Side-chain replacements in a minibinder against a bacterial RNA 2',3'-cyclic phosphodiesterase

The starting design was a 92-residue minibinder that lay against a bacterial RNA 2',3'-cyclic phosphodiesterase through its N-terminal loop, first helix and fourth strand. All structures and all gains, losses and neutral effects described here were computed, not measured.

Target sequence: MAVRSFIALALSDEVRTVLTELLVELSRTGAPVKWVEPENLHLTLKFLGEVPEGQITEIVAALGAVARATPAFTFTVRGVGGFPDLRRPRVLWVGVDAPRELLQLHRMVEAAMERLGFPPEKRAFHPHITLGRVKTFNGLAAVLTVLQRYAGAMFGVTVARQLTLFRSDLSREGPTYTPLAHLPFGG

Starting design: DDDLSDEDFEKLKYFTLEVYQYFLKNREKYVKEAKEEVLKGKEFKFKEKFENEDGIKAYIKAKVDKKEKTVLFHLIYLFKGKEYIQYSLEKL

Here is the predicted structure of the unmutated complex.
């Protein structure tokens, strides 16, 4: 059996609170967006896709080694954007100022997973935090006006203290993320 | 609604983030240049140009609102004859 899995960093309670306030303001627009639940806000390091259930222990061990070699560090959550852009977005996000430590952690995770048979990501790592997924472009004007006011806004600093391996289960109501392991950093 | 294939969407997604991260790392430089240049006019296009192997080009403009004392940066992307935009707002 296979488990859809990804590796991520959690946000500090302080940043989660600020982003929850933003999500409340955005949701009040009534726009056709499936907003991420505040407890699901995260910074993805790597999607693993469908993982054989028997491989989870090996992945956890490898990520544990990466985590033990990583001192705790901070990253800044700043700015807003959309994919492909802010005029007709499919996805709405907040940005992350990627410190050297985050870039190094990503490289170590990629290398550890490559040794276990997970293809490395070919494109450069540019972290972000998804706020919501747009259902249709009609009715987005108020959301886009709110987001433009937050363009460049500073949402706070998160202390990253652990890696988390998540399973993802999709339903009609959206994703449910279940931690499979928490892997504390060495610092 | 945007007529992008999934493949083209992914190409734009990654390049959009790349240019945005570059902008963030150089934020103070862009704000300083905007202040100096926009005093001569309301809008300024930066000399830097970005391009990747997928044929996506990008450039940055600054629009100053002297009344609100703000600079609105437009990060503009050109791909397959269409224009895409991200924004960043800074206080002066």
């Amino acid at each position: 059996m296979a488990v859809r899995s990804f590796i991520a960093l959690a946000l500090s309670d302080e940043v989660r609170t600020v982003l929850t306030e933003l999500l409340v303001e955005l949701s009040r627009t009534g726009a056709p967006v499936k907003w991420v639940e505040p407890e699901n806000l995260h910074l993805t390091l790597k999607f693993l896709g469908e993982v054989p259930e028997g491989q989870i222990t090996e992945i956890v061990a490898a990520l544990g080694a990466v985590a033990r070699a990583t001192p705790a560090f901070t990253f800044t959550v700043r700015g807003v954007g959309g994919f492909p852009d802010l005029r007709r977005p499919r996805v709405l996000w907040v940005g992350v100022d990627a410190p050297r430590e985050l870039l190094q952690l990503h490289r170590m995770v990629e290398a550890a997973m490559e040794r276990l048979g997970f293809p490395p990501e070919k494109r450069a790592f540019h972290p972000h935090i998804t706020l919501g997924r747009v259902k249709t472009f009609n009715g987005l004007a108020a959301v886009l006006t709110v987001l433009q006011r937050y363009a460049g806004a500073m949402f706070g600093v998160t202390v990253a203290r652990q890696l988390t391996l998540f399973r993802s289960d999709l339903s009609r109501e959206g994703p449910t993320y279940t931690p499979l392991a928490h892997l504390p950093f060495g610092g | 609604d945007d007529d992008l294939s999934d493949e083209d969407f992914e190409k734009l997604k990654y390049f959009t983030l790349e240019v945005y991260q570059y902008f963030l790392k150089n934020r103070e430089k862009y704000v300083k240049e905007a202040k100096e240049e926009v005093l001569k006019g309301k809008e300024f296009k930066f000399k830097e140009k970005f391009e990747n192997e997928d044929g996506i080009k990008a450039y940055i403009k600054a629009k100053v609102d002297k009344k609100e004392k703000t600079v609105l940066f437009h990060l503009i992307y050109l791909f397959k004859g269409k224009e895409y935009i991200q924004y960043s707002l800074e206080k002066l």

The binder's acidic N-terminal region lay near target R88, R90 and F137. Its first helix ran across target F83, P84, W93 and H126 toward D97 and R78, while its fourth strand made backbone hydrogen bonds with target D85, L86 and A151. Each mutant was made from, and compared with, the best design so far, called the working design.

(1) K13L with L24F gave a large predicted regression from the starting design. Binder K13 had rested on target F83, and binder L24 had grazed target R78, V96 and D97. The mutant could not be placed reliably. Phenylalanine may have crowded that edge, or leucine may have substituted poorly for lysine's long, flexible chain.

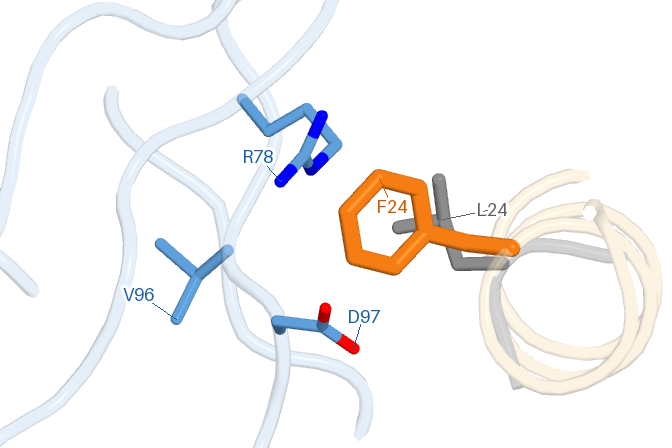
L24F, laid onto the earlier pose, near target R78, V96 and D97, with the old side chain gray, the new one orange and target residues blue. Dashes in these pictures mark polar contacts in a single prediction; only those that persist from model to model count as bonds in the text.

(2) T16I with Q21F was predicted to leave binding about unchanged. Binder I16 packed against target F83 and P84, where threonine had made only glancing contact. Binder F21 exchanged glutamine's hydrogen bonds to the backbone of target V96 and A98 for packing on H126 and P127. A gain and a loss may have cancelled, and neither replacement was kept.

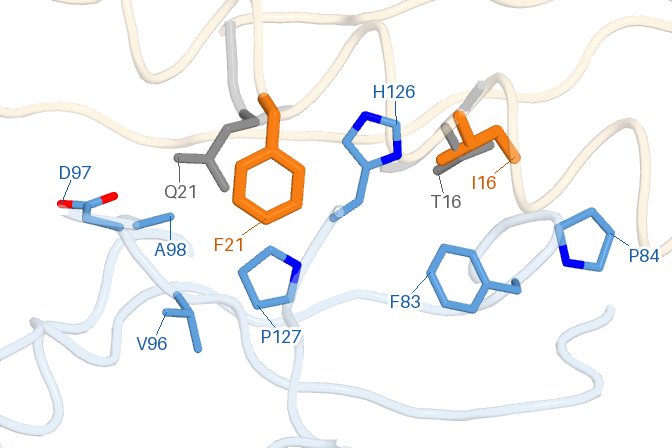
Q21F and T16I with target F83, P84, V96, A98, H126 and P127.

(3) Grafting T16I and I85T onto the starting design improved its predicted grip, and this became the working design. Binder I16 again covered target F83 and P84, a plausible benefit of offering a nonpolar side chain to nonpolar rings. On the strand, binder T85 lost isoleucine's backbone bonds to target D85 and L86 and its packing on R87. The contacts pointed toward T16I, but neither replacement was tested alone.

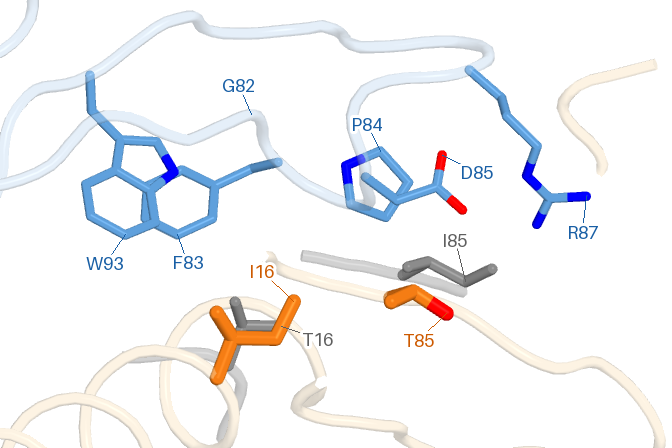
I85T and T16I with target F83, P84, D85 and R87.

(4) For the Y14H, Y20V and Y84R mutant, the modelled interface bound far worse. Binder Y14 had lain against target R123, binder Y20 against target W93 with a hydrogen bond to the R78 backbone, and binder Y84 against target P84 and D85. No dependable pose remained. Losing so much broad aromatic surface was a likely cause, although the individual costs were unresolved.

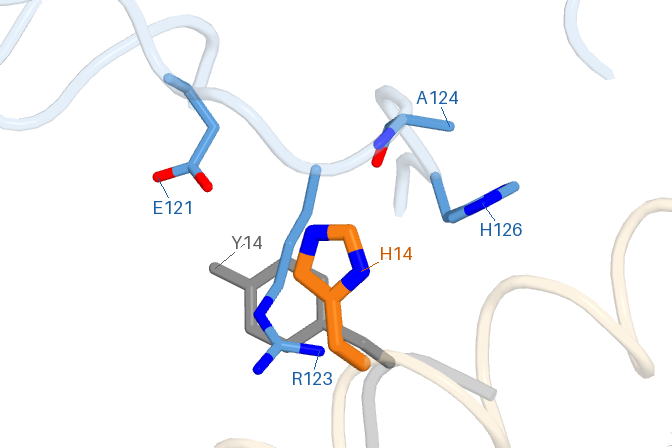
Y14H with target E121, R123, A124 and H126.

(5) In the working design, Q21F alone reduced predicted binding. Phenylalanine again moved onto target H126 and P127, giving up the hydrogen bonds to the V96 and A98 backbone, and binder K25 lost its salt bridge to target D97. Ring packing apparently did not repay these polar contacts, consistent with the cancellation suggested for mutant 2.

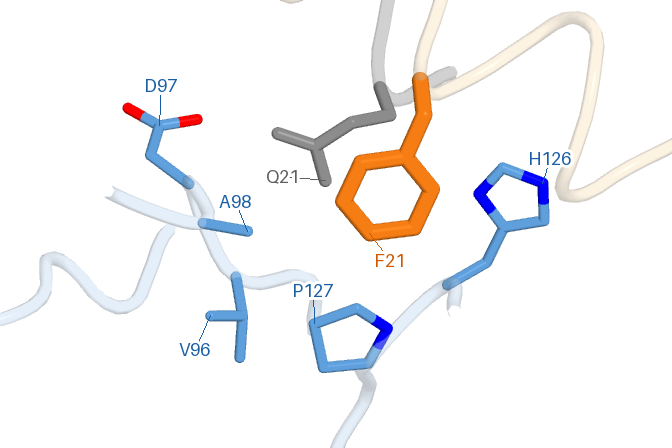
Q21F with target V96, D97, A98, H126 and P127.

(6) I16M was predicted to be a major setback. Methionine still touched target F83 and P84, but binder L12 came off target P84 and binder Q21 lost its bond to the target A98 backbone. These modest changes did not fully explain the drop. Compact, branched isoleucine may have seated the helix better than a longer, more flexible chain.

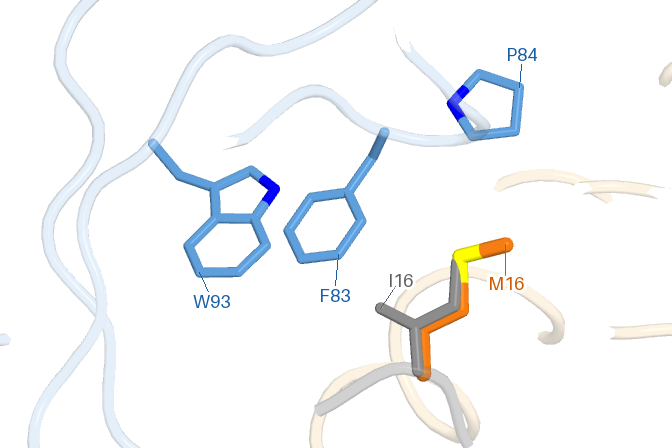
I16M with target F83, P84 and W93.

(7) F9D was expected to make a much poorer binder. Binder F9 had packed against target F83, P84 and R90, and the mutant had no credible pose. Although aspartate can pair with arginine, this site probably needed a hydrophobic ring, and a short, charged group would be costly to bury there.

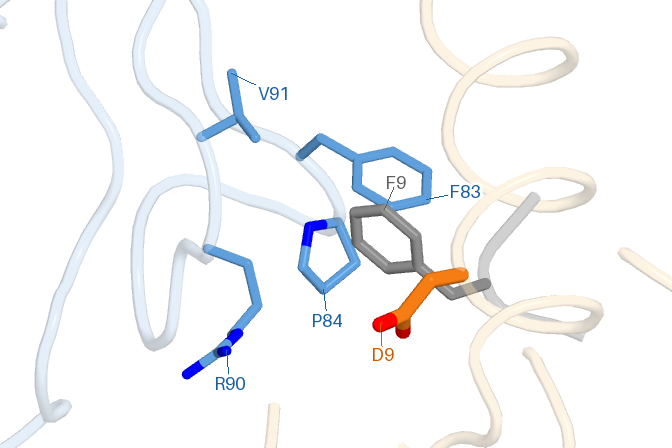
F9D with target F83, P84, R90 and V91.

(8) Adding L17Y, T85R and S88K greatly loosened the predicted grip. Binder L17 had fitted among target F83, H126 and H128, whereas binder T85 and S88 had only brushed the target. The mutant's position was uncertain. Tyrosine may have been too bulky, or the added positive charges unwelcome on an arginine-rich surface.

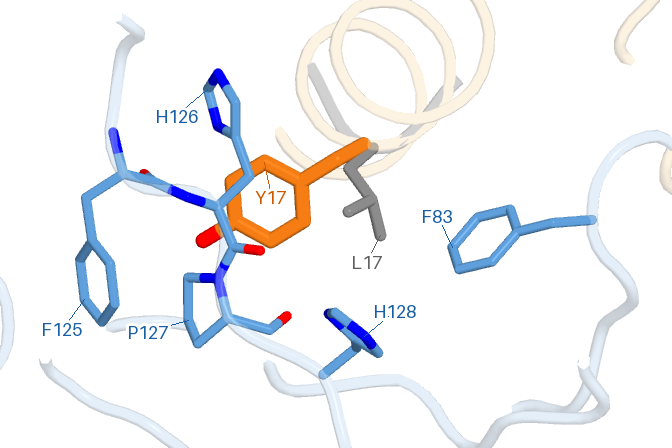
L17Y, laid onto the earlier pose, with target F83, H126 and H128.

(9) With Q21K and E90Q, the interface was computed to bind far worse. Binder Q21 had hydrogen-bonded to the backbone of target V96 and A98, and binder E90 had lain loosely beside target R78. No convincing complex emerged. Lysine, like phenylalanine, lacks the amide that both donates and accepts hydrogen bonds, though removing the acid near R78 may also have mattered.

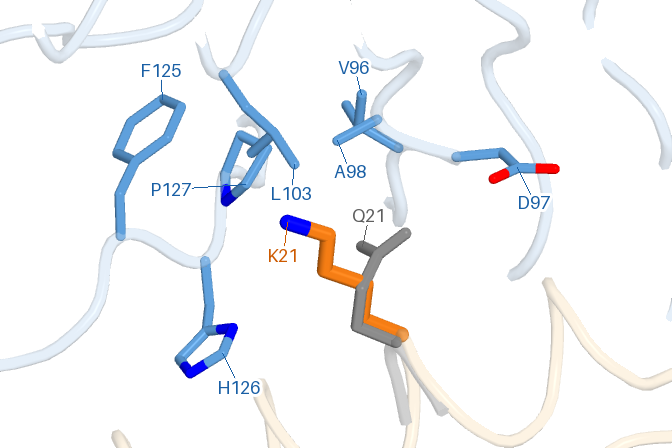
Q21K, laid onto the earlier pose, with target V96, D97, A98 and H126.

(10) K13L, L17S and L24N together sharply reduced predicted binding. The original binder residues had packed on target F83, the F83/H126/H128 cluster and D97, respectively, and the mutant lacked a trustworthy pose. Small or polar replacements for the leucines probably thinned the helix's contact face. K13L had also appeared in mutant 1, but was never isolated.

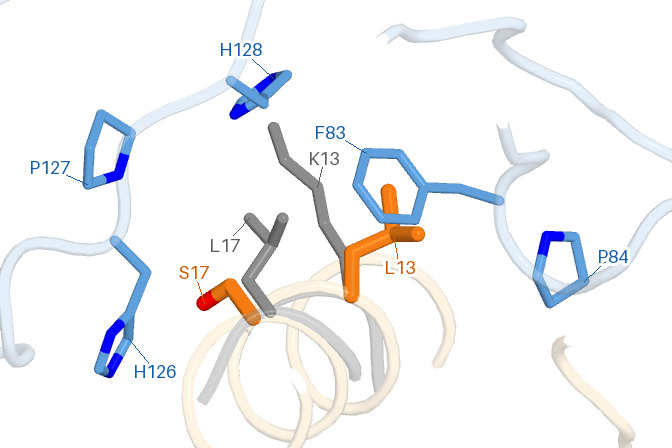
L17S and K13L, laid onto the earlier pose, with target F83, P84, H126 and H128.

(11) R27K produced a steep predicted decline. Binder R27 had packed against target R78 despite their like charges, and with lysine the binder could not be positioned reliably. The flat guanidinium groups of arginines can stack, so lysine may have kept the repulsion while losing the compensating contact.

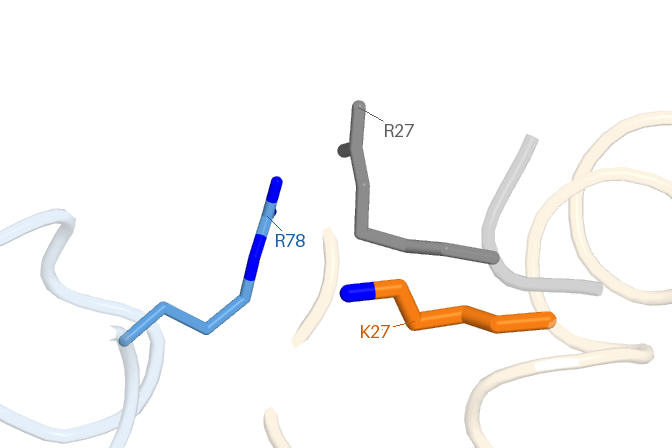
R27K with target R78.

(12) F9Y, L17I and E18H were predicted to leave a far weaker binder. Binder F9 and L17 had flanked target F83, and binder E18 had rested on target H126. No well-defined pose survived. An added hydroxyl or a shifted branch point may have spoiled a close fit, but the histidine could also have been responsible.

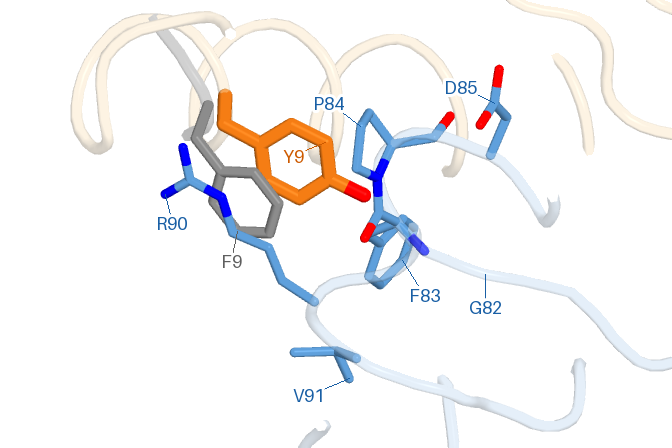
F9Y, laid onto the earlier pose, with target F83, P84, R90 and V91.

(13) Introducing D2Y left the predicted grip essentially unchanged. In the working design, binder D2 only skimmed target R88 and R90, and tyrosine settled against R88. This terminal position seemed to tolerate either an acid or a ring, and the replacement was not retained.

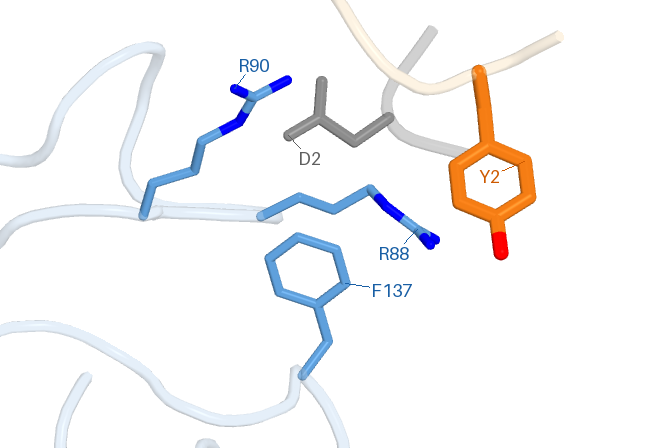
D2Y with target R88, R90 and F137.

(14) For the Y77F mutant, the modelled interface bound better, and the replacement was carried forward. Neither side chain, on the binder's third strand, made steady target contact. However, binder T85 regained backbone bonds to target D85 and L86, and binder D1 packed on target F137. Removing the hydroxyl may have acted indirectly, by adjusting how the neighbouring strand sat.

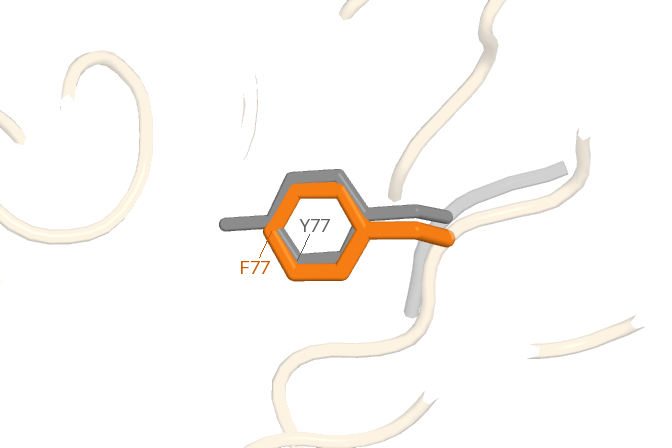
Y77F, with no target residue close enough to be drawn.

(15) D2Q with K25D greatly reduced predicted binding. Binder D2, by now salt-bridged to target R90, lost that pairing, and binder D25 lost lysine's salt bridge to target D97 and hydrogen bond to the A98 backbone. Binder Q21 and L24 also released their contacts nearby. Given the tolerance of D2Y, placing an acid near target D97 was the likelier cause, although it was not isolated.

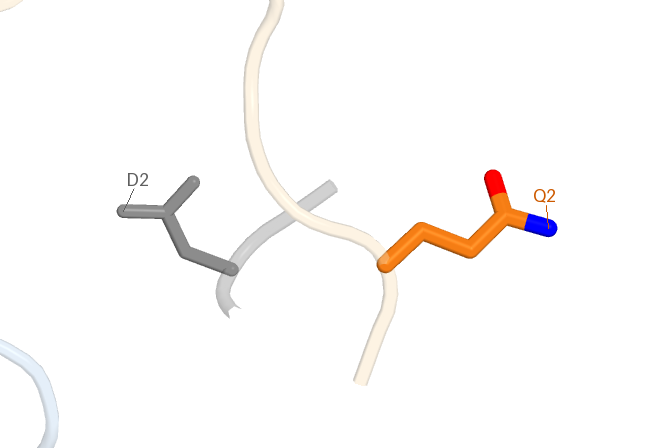
D2Q, with the old binder laid onto the new pose and no target residue close enough to be drawn.

(16) E37K, F46L and K69G gave a predicted improvement and were kept. None of these binder positions, in the first helix, a loop and the third strand, contacted the target steadily before or after. Binder Y87 shifted from target R87 toward Q148 and A151, while binder L89 left target A151. The contacts did not explain the gain or assign it to any one replacement.

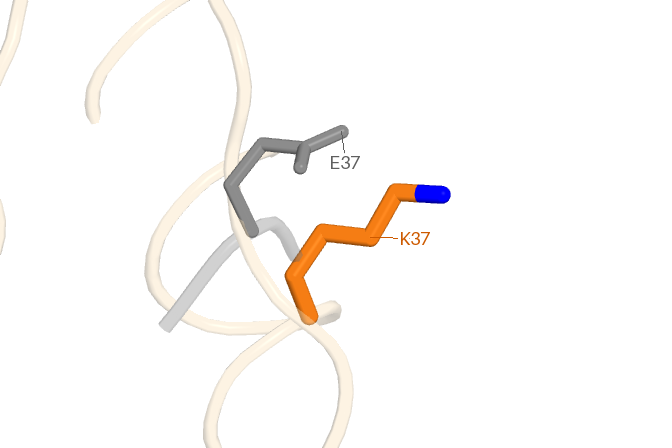
E37K, with the old binder laid onto the new pose and no target residue close enough to be drawn.

Mutant 16 was the best design overall, carrying T16I, E37K, F46L, K69G, Y77F and I85T. It had a confidently modelled interface and was predicted to bind far better than the starting design.

Final design: DDDLSDEDFEKLKYFILEVYQYFLKNREKYVKEAKEKVLKGKEFKLKEKFENEDGIKAYIKAKVDKKEGTVLFHLIFLFKGKEYTQYSLEKL

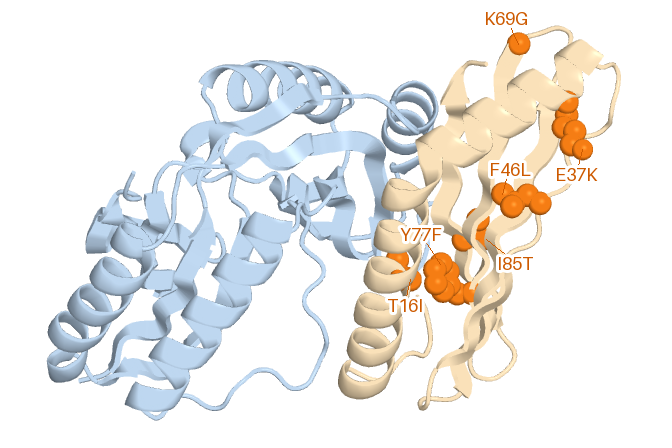
The whole final complex, with the target pale blue, the binder pale orange and side chains that differ from the start as orange spheres.

The predictions favored a closely fitted hydrophobic face over target F83, P84, W93 and the nearby histidines. On the binder, this meant phenylalanine at 9 and isoleucine at 16, with leucine at 17 and 24 and tyrosine at 14, 20 and 84 supported only by combined replacements. Further along the helix, they favored glutamine at 21 for the target V96 and A98 backbone, lysine at 25 for target D97, and arginine at 27 against target R78. The binder's fourth strand ended up bonded through its backbone to target D85 and L86, and changes away from the interface were also associated with predicted gains. The predictions disfavored an acid at binder position 9 and probably at 25, phenylalanine at 21, and even the seemingly conservative exchanges I16M and R27K.